# Shaping a minibinder against the FAD assembly factor SdhE

This site on bacterial SdhE, an FAD assembly factor, posed a problem of mixed chemistry. An exposed phenylalanine and a histidine lay among arginines, a lysine and acidic residues, so a binder had to cover a nonpolar ring while accommodating charged neighbors that are costly to strip of water. The structures and binding effects described here are all predictions, and none of the binders was made or tested.

Target sequence: MSVEEVQNWRKRLIFRSWHRGTREMDLIMGSFADAHVPGFTEIDLEAYEVLLDTSDPDLYNWIAGVEQPPANLMTPLLEKLMAHQYTKG

Starting binder, 65 residues: SIKERLRDFFYRQFKKSADYYYRKVVESGEFKSAEEILEYFKDAFNDEEFNEFKELINEFIELLQ

A model of the two together, with the target as the first chain:
């Protein structure tokens, strides 16, 4: 993939992160993306796109600690997202 | 049709997420003007892609009026 194509891919993923449809999910995902997506490898971008395709109720429940993600979806990237500064206190 | 071209554009850019954004633009009634749509998507695309999007949106909005 060209450098230009990868940068367009980053722009779209950051955009998708900020435009989830609720204020809380926009803030969680958007702030995470701003901090991390610019430094992602192509493997990370692929993994992050899979996370963004996950339903927001499921993502929110994992991030908030209401449920644990299935073991096959627990990746270092998802762990980093779950540790992201969304938690009160 | 313009709706078909806009849907095709969203599928090229967003793949699985395209229907969400298409319905938001075309069906939701959330946006009051072309300018609101363009501002919402201002950071989604590179310059060439945004110019194509702008032409599609302006054409779509003009046909509604």
């Amino acid at each position: 993939m060209s450098v230009e194509e990868v940068q367009n891919w980053r722009k779209r993923l950051i955009f998708r992160s900020w435009h989830r449809g609720t204020r809380e999910m926009d803030l969680i995902m958007g702030s995470f993306a701003d901090a991390h997506v610019p430094g992602f490898t192509e493997i990370d971008l692929e993994a992050y796109e899979v996370l963004l395709d996950t339903s927001d109720p499921d993502l929110y429940n994992w991030i908030a600690g209401v449920e644990q993600p299935p073991a096959n979806l627990m990746t270092p990237l998802l762990e980093k997202l779950m540790a992201h500064q969304y938690t009160k206190g | 049709s313009i709706k078909e071209r806009l849907r095709d554009f969203f599928y090229r850019q967003f793949k699985k997420s395209a229907d969400y954004y298409y319905r938001k633009v075309v069906e939701s009634g959330e946006f009051k003007s072309a300018e609101e749509i363009l501002e919402y998507f201002k950071d989604a695309f590179n310059d060439e892609e945004f110019n194509e999007f702008k032409e599609l949106i302006n054409e779509f909005i003009e046909l509604l009026q």

A script chose the replacements, and each variant was built on the running best and compared with it.

## The aromatic patch and its borders

The first variant, S17Y, changed a serine in binder helix 2 that hydrogen-bonded to target R16. It ranked lower than the starting design. No reliable pose emerged, but a tyrosine ring may have been too bulky for the serine's place.

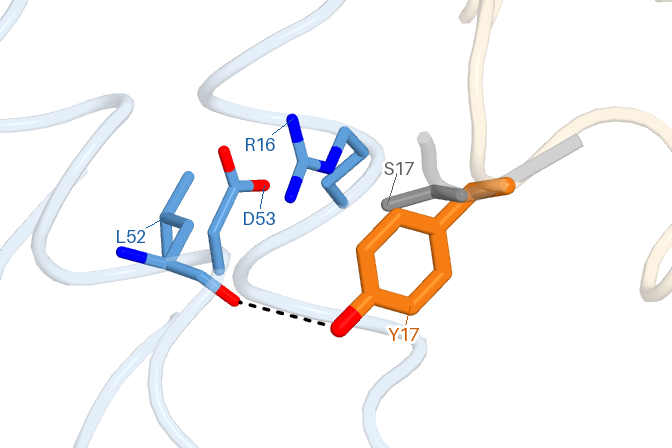
S17Y near target R16, L52 and D53, with the old side chain gray, the new one orange and target residues blue. Each close-up shows one of several predicted models, with close polar atoms joined by dashes; the text goes by what most predictions agree on, which may be fewer bonds.

Y21W/Y40Q altered two binder tyrosines. Y21, in helix 2, lay against target F15 and R16 and hydrogen-bonded to the backbone of target H19, while Y40, in helix 3, touched target F15 and H19. The pair scored far below the start and could not be placed with confidence. Crowding by tryptophan or the loss of a ring at position 40 could each have been responsible.

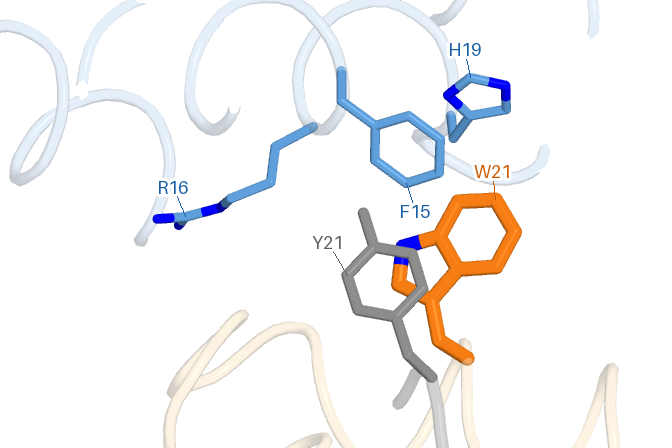
Y21W with target F15, R16 and H19.

In the loop after binder helix 3, N46Y replaced an asparagine that rested on target N8 and hydrogen-bonded to it. This was computed to be unfavorable, and the pose was uncertain. Perhaps the loop had little room for a large side chain.

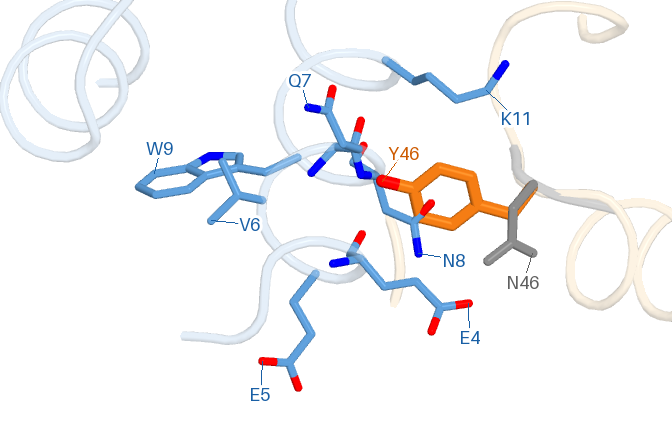
N46Y laid onto the earlier pose, near target N8, W9 and K11.

Y21R exchanged the tyrosine spanning target F15, R16 and H19 for arginine. The variant ranked far lower, with no dependable placement. It probably suffered both from losing an aromatic face and from bringing positive charge toward target R16.

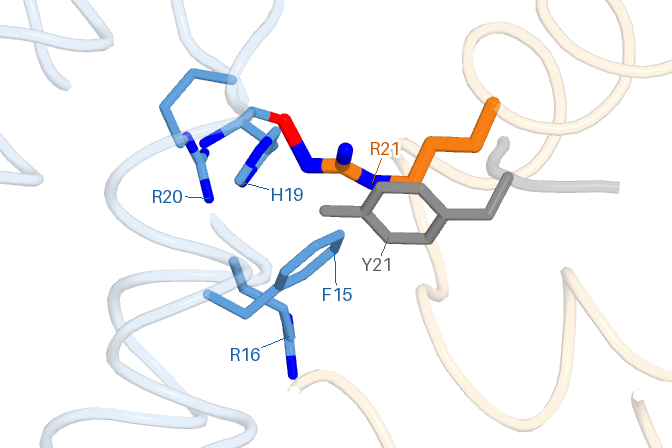
Y21R with target F15, R16, H19 and R20.

Y40N put a short amide in place of the helix 3 ring on target F15 and H19. It was expected to hurt badly. The new contacts were unresolved, though asparagine seemed too small and polar to cover those rings.

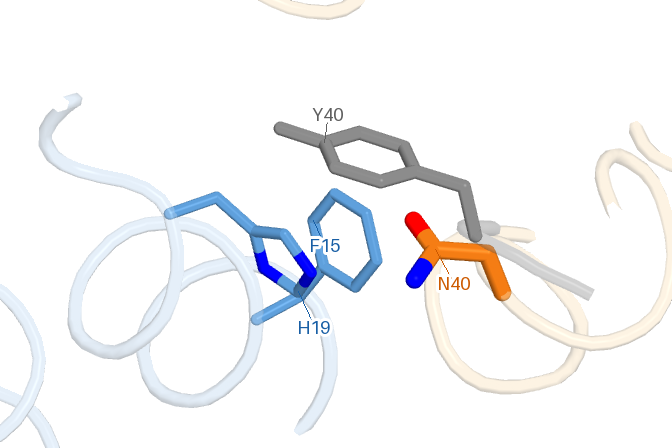
Y40N beside target F15 and H19.

D43P/F45I changed two binder loop residues: D43 grazed target K11 and F15, and F45 only brushed K11. The variant scored far below the start and gave no trustworthy pose. Such faint contacts did not explain the drop, although proline may have distorted the loop.

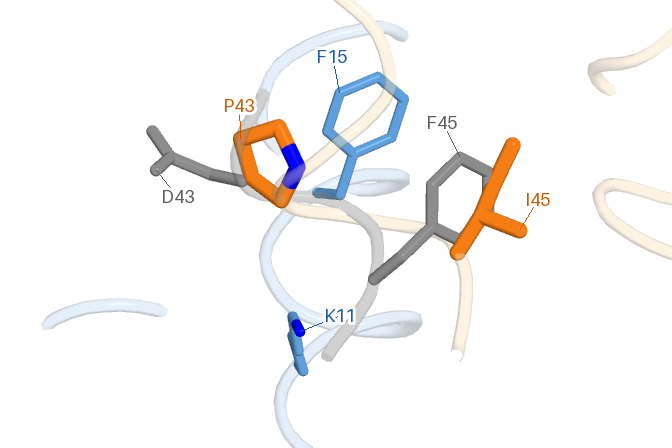
D43P/F45I near target K11 and F15.

S17D substituted a carboxylate for the hydroxyl bonded to target R16. It ranked higher and became the running best. D17 formed salt bridges with target R16 and R20, and this charge pairing was the likely benefit. Elsewhere, binder F45 gained a backbone hydrogen bond to target K11, while binder Y21 lost its packing against target R16 and binder N46 lost its hydrogen bond to target N8.

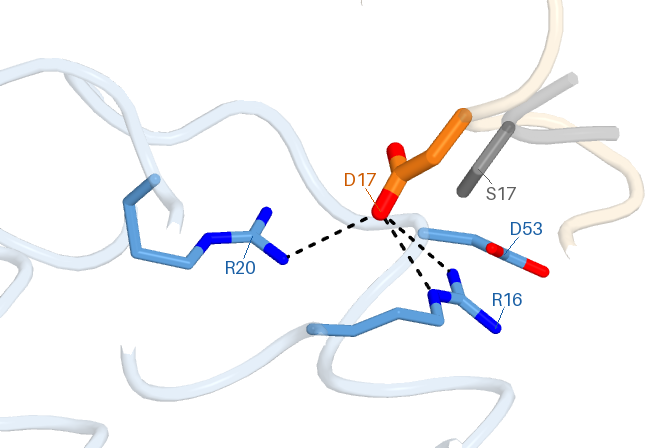
S17D with target R16, R20 and D53.

K16I/Y21T replaced a binder loop lysine lying against target D53, together with the tyrosine on target F15 and H19. The combination was computed to be strongly unfavorable. The binder shifted, so that I16 met target F15, R16 and H19, while T21 kept only H19, which binder Y20 now touched too. The salt bridge to target R16 disappeared, as did hydrogen bonds to target R12 and K11. The new packing apparently could not repay those losses.

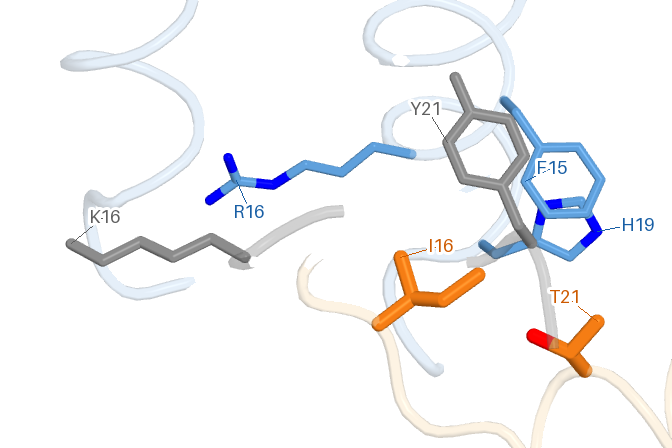
K16I/Y21T with target F15, R16 and H19, the old binder laid onto the new pose.

## The polar edge around target N8, K11 and R12

N46R placed a long cation where the binder's asparagine leaned on target N8. It ranked far below the running best, without a credible pose. Bulk in the loop was again a possible cause, perhaps compounded by repulsion from target K11.

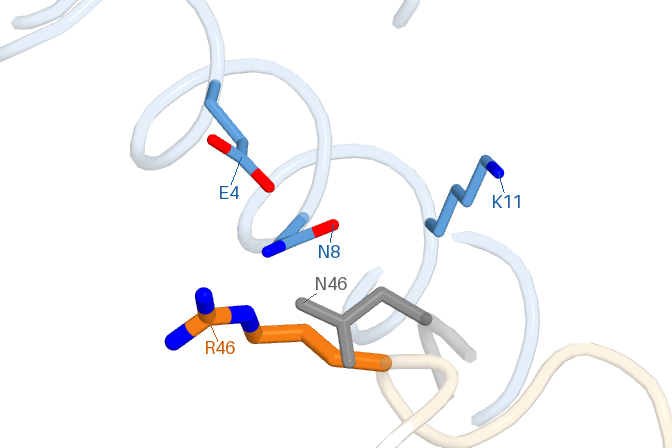
N46R near target E4, N8 and K11.

In binder helix 4, E49L replaced a glutamate salt-bridged to target R12. The replacement was expected to hurt. Leucine only skimmed target N8, and the backbone hydrogen bond between binder F45 and target K11 was lost. A hydrocarbon side chain was presumably a poor match for this polar edge.

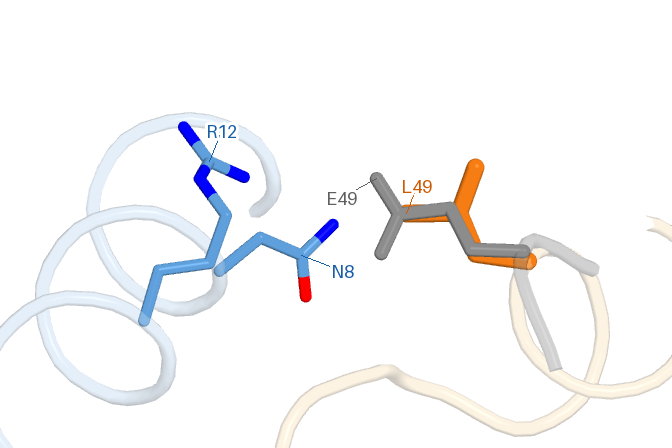
E49L with target N8 and R12.

D43Y/N46D changed the loop aspartate that grazed target K11 and F15 and the asparagine against target N8. This variant scored far below the running best. Its pose was unsettled, and the effect of the added ring could not be separated from that of the relocated charge.

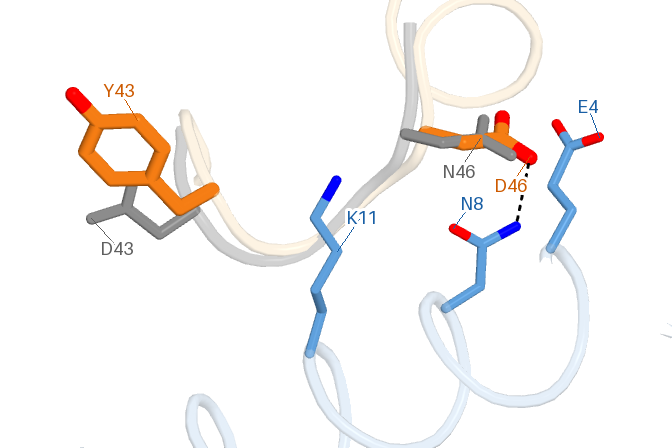
D43Y/N46D near target E4, N8 and K11.

## The packing around target F15 and R16

Y40S/F41I exchanged two rings in binder helix 3, both touching target F15, with Y40 also reaching target H19. The result was computed to be highly unfavorable, and no reliable complex was found. Like Y40N, it suggested that this helix needed broad aromatic surfaces, although F41I was never tried alone.

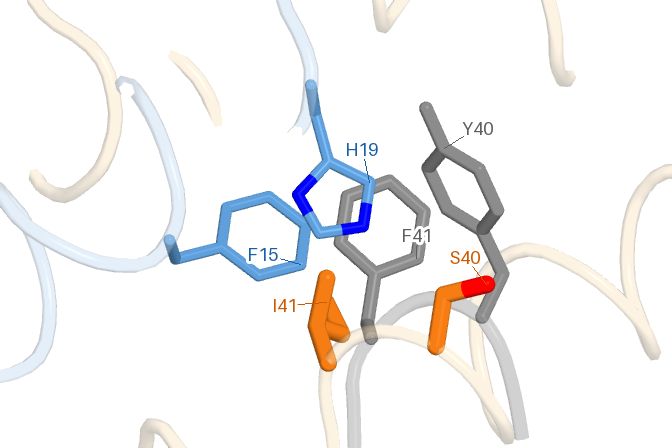
Y40S/F41I laid onto the earlier pose, with target F15 and H19.

K16R/A44L enlarged two binder loop residues, the lysine against target D53 and the alanine against target F15. It ranked far lower and left the placement in doubt. Since arginine preserved the charge, crowding by leucine was an appealing explanation, but either replacement could have contributed.

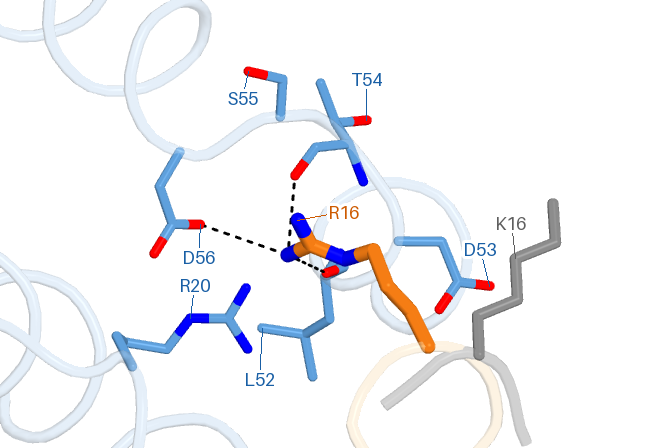
K16R near target R20, L52, D53 and D56.

Q13I/F14A lay in binder helix 1, where Q13 contacted and hydrogen-bonded to target R12, and F14 covered target F15 and R16. The pair scored below the running best. I13 still lay along target R12, but A14 scarcely reached R16 and no longer touched F15. The missing ring was a plausible cause, though it was not isolated.

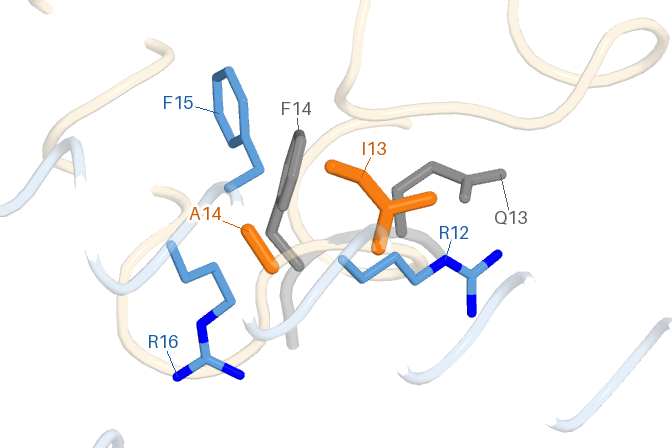
Q13I/F14A with target R12, F15 and R16.

F14W enlarged that same ring over target F15 and R16. It was expected to hurt severely, and no convincing pose resulted. Taken with the alanine variant, this suggested a space suited to about the size of phenylalanine.

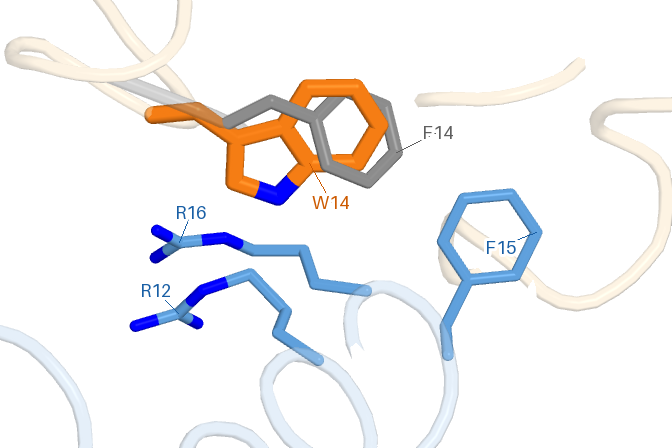
F14W with target R12, F15 and R16.

## The binder's loop and helix 1 along the polar edge

N46G removed the side chain resting on target N8. The variant ranked higher and was carried forward with D17. Glycine made only glancing contact with target N8 and K11, and target R12 lost both its hydrogen bond to binder Q13 and its salt bridge to binder E49. The contacts therefore did not explain the gain. Glycine may have allowed a loop conformation that was awkward for every larger residue tried there.

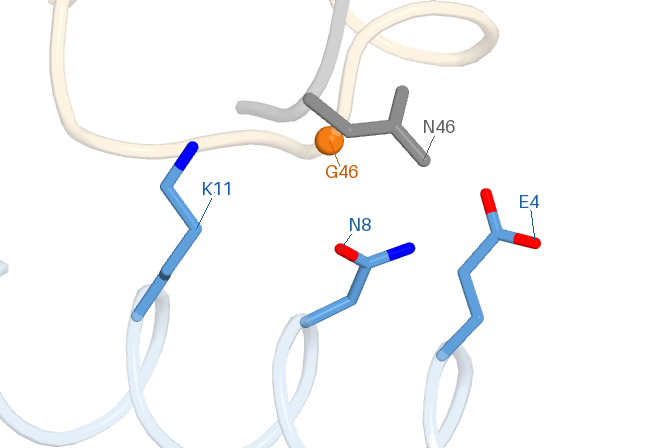
N46G near target E4, N8 and K11.

Q13Y/L64I changed the glutamine still lying against target R12 and a binder helix 4 leucine with no persistent target contact. Together they were computed to be favorable, and both were kept. Y13 lay against target R12, while I64 still had no steady partner. Binder E49 regained its salt bridge to R12 and added packing and a hydrogen bond with target N8. Aromatic rings pair well with arginine, making tyrosine a plausible contributor, but an indirect effect of I64 remained possible.

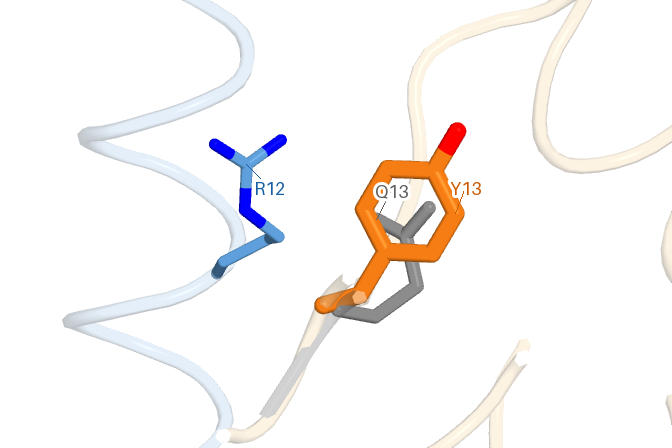
Q13Y beside target R12.

D43E lengthened the loop aspartate that brushed target K11 and F15. It ranked about level with the running best, so D43 stayed. Glutamate made the same faint contacts with the same charge, which probably left the interface little changed.

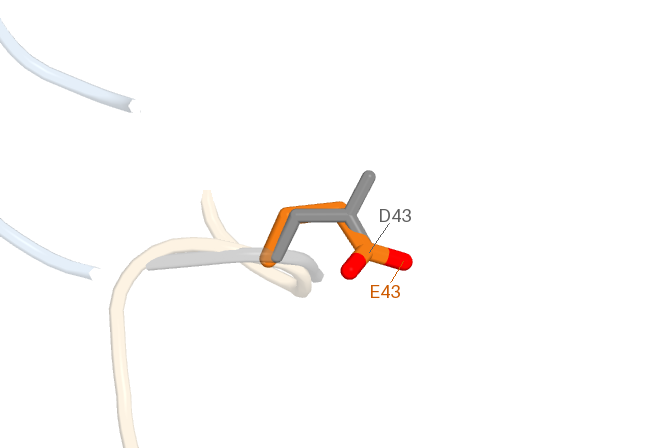
D43E, with no target residue close enough to be drawn.

## The contacts with target D53 and H19

K16G/Y21F removed the binder lysine side chain against target D53 and the tyrosine hydroxyl from the residue that covered target F15 and H19 and bonded to the H19 backbone. The variant scored above the running best and replaced it. G16 made a backbone hydrogen bond to target D53, F21 still covered both rings without the old hydrogen bond, and binder F14 gained a backbone hydrogen bond to target R16. Glycine may have let the main chain approach more closely. Neither replacement could be credited alone, but the ring at position 21 appeared to matter more than its hydroxyl.

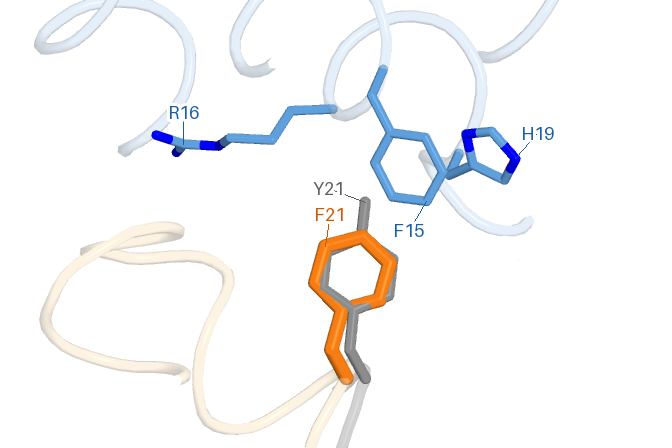
Y21F with target F15, R16 and H19.

## The whole interface

The best design carried Q13Y/K16G/S17D/Y21F/N46G/L64I. It ranked far higher than the start, and its interface was predicted with confidence.

Final binder: SIKERLRDFFYRYFKGDADYFYRKVVESGEFKSAEEILEYFKDAFGDEEFNEFKELINEFIELIQ

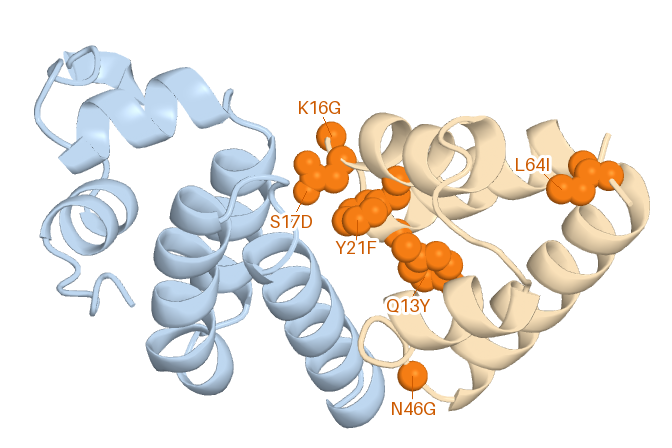
The final complex, with the target pale blue, the binder pale orange and side chains that differ from the start as orange spheres.

The predictions favored an aromatic enclosure for target F15, built from binder F14, F21, Y40 and F41 with a small A44 alongside, and with F21 and Y40 also covering target H19. Around it, they favored partners for the target's arginines: an aspartate at binder position 17 for R16 and R20, and a tyrosine at 13 and a glutamate at 49 for R12. In the binder's loops they favored glycine at 46 and, in combination with F21, at 16, with backbone hydrogen bonds reaching target K11 and D53.

They disfavored variants that traded the central rings for small, polar or charged residues, or enlarged them to tryptophan. They also weighed against tyrosine at binder position 17, leucine at 49, and added bulk or proline in the loop from 43 to 46.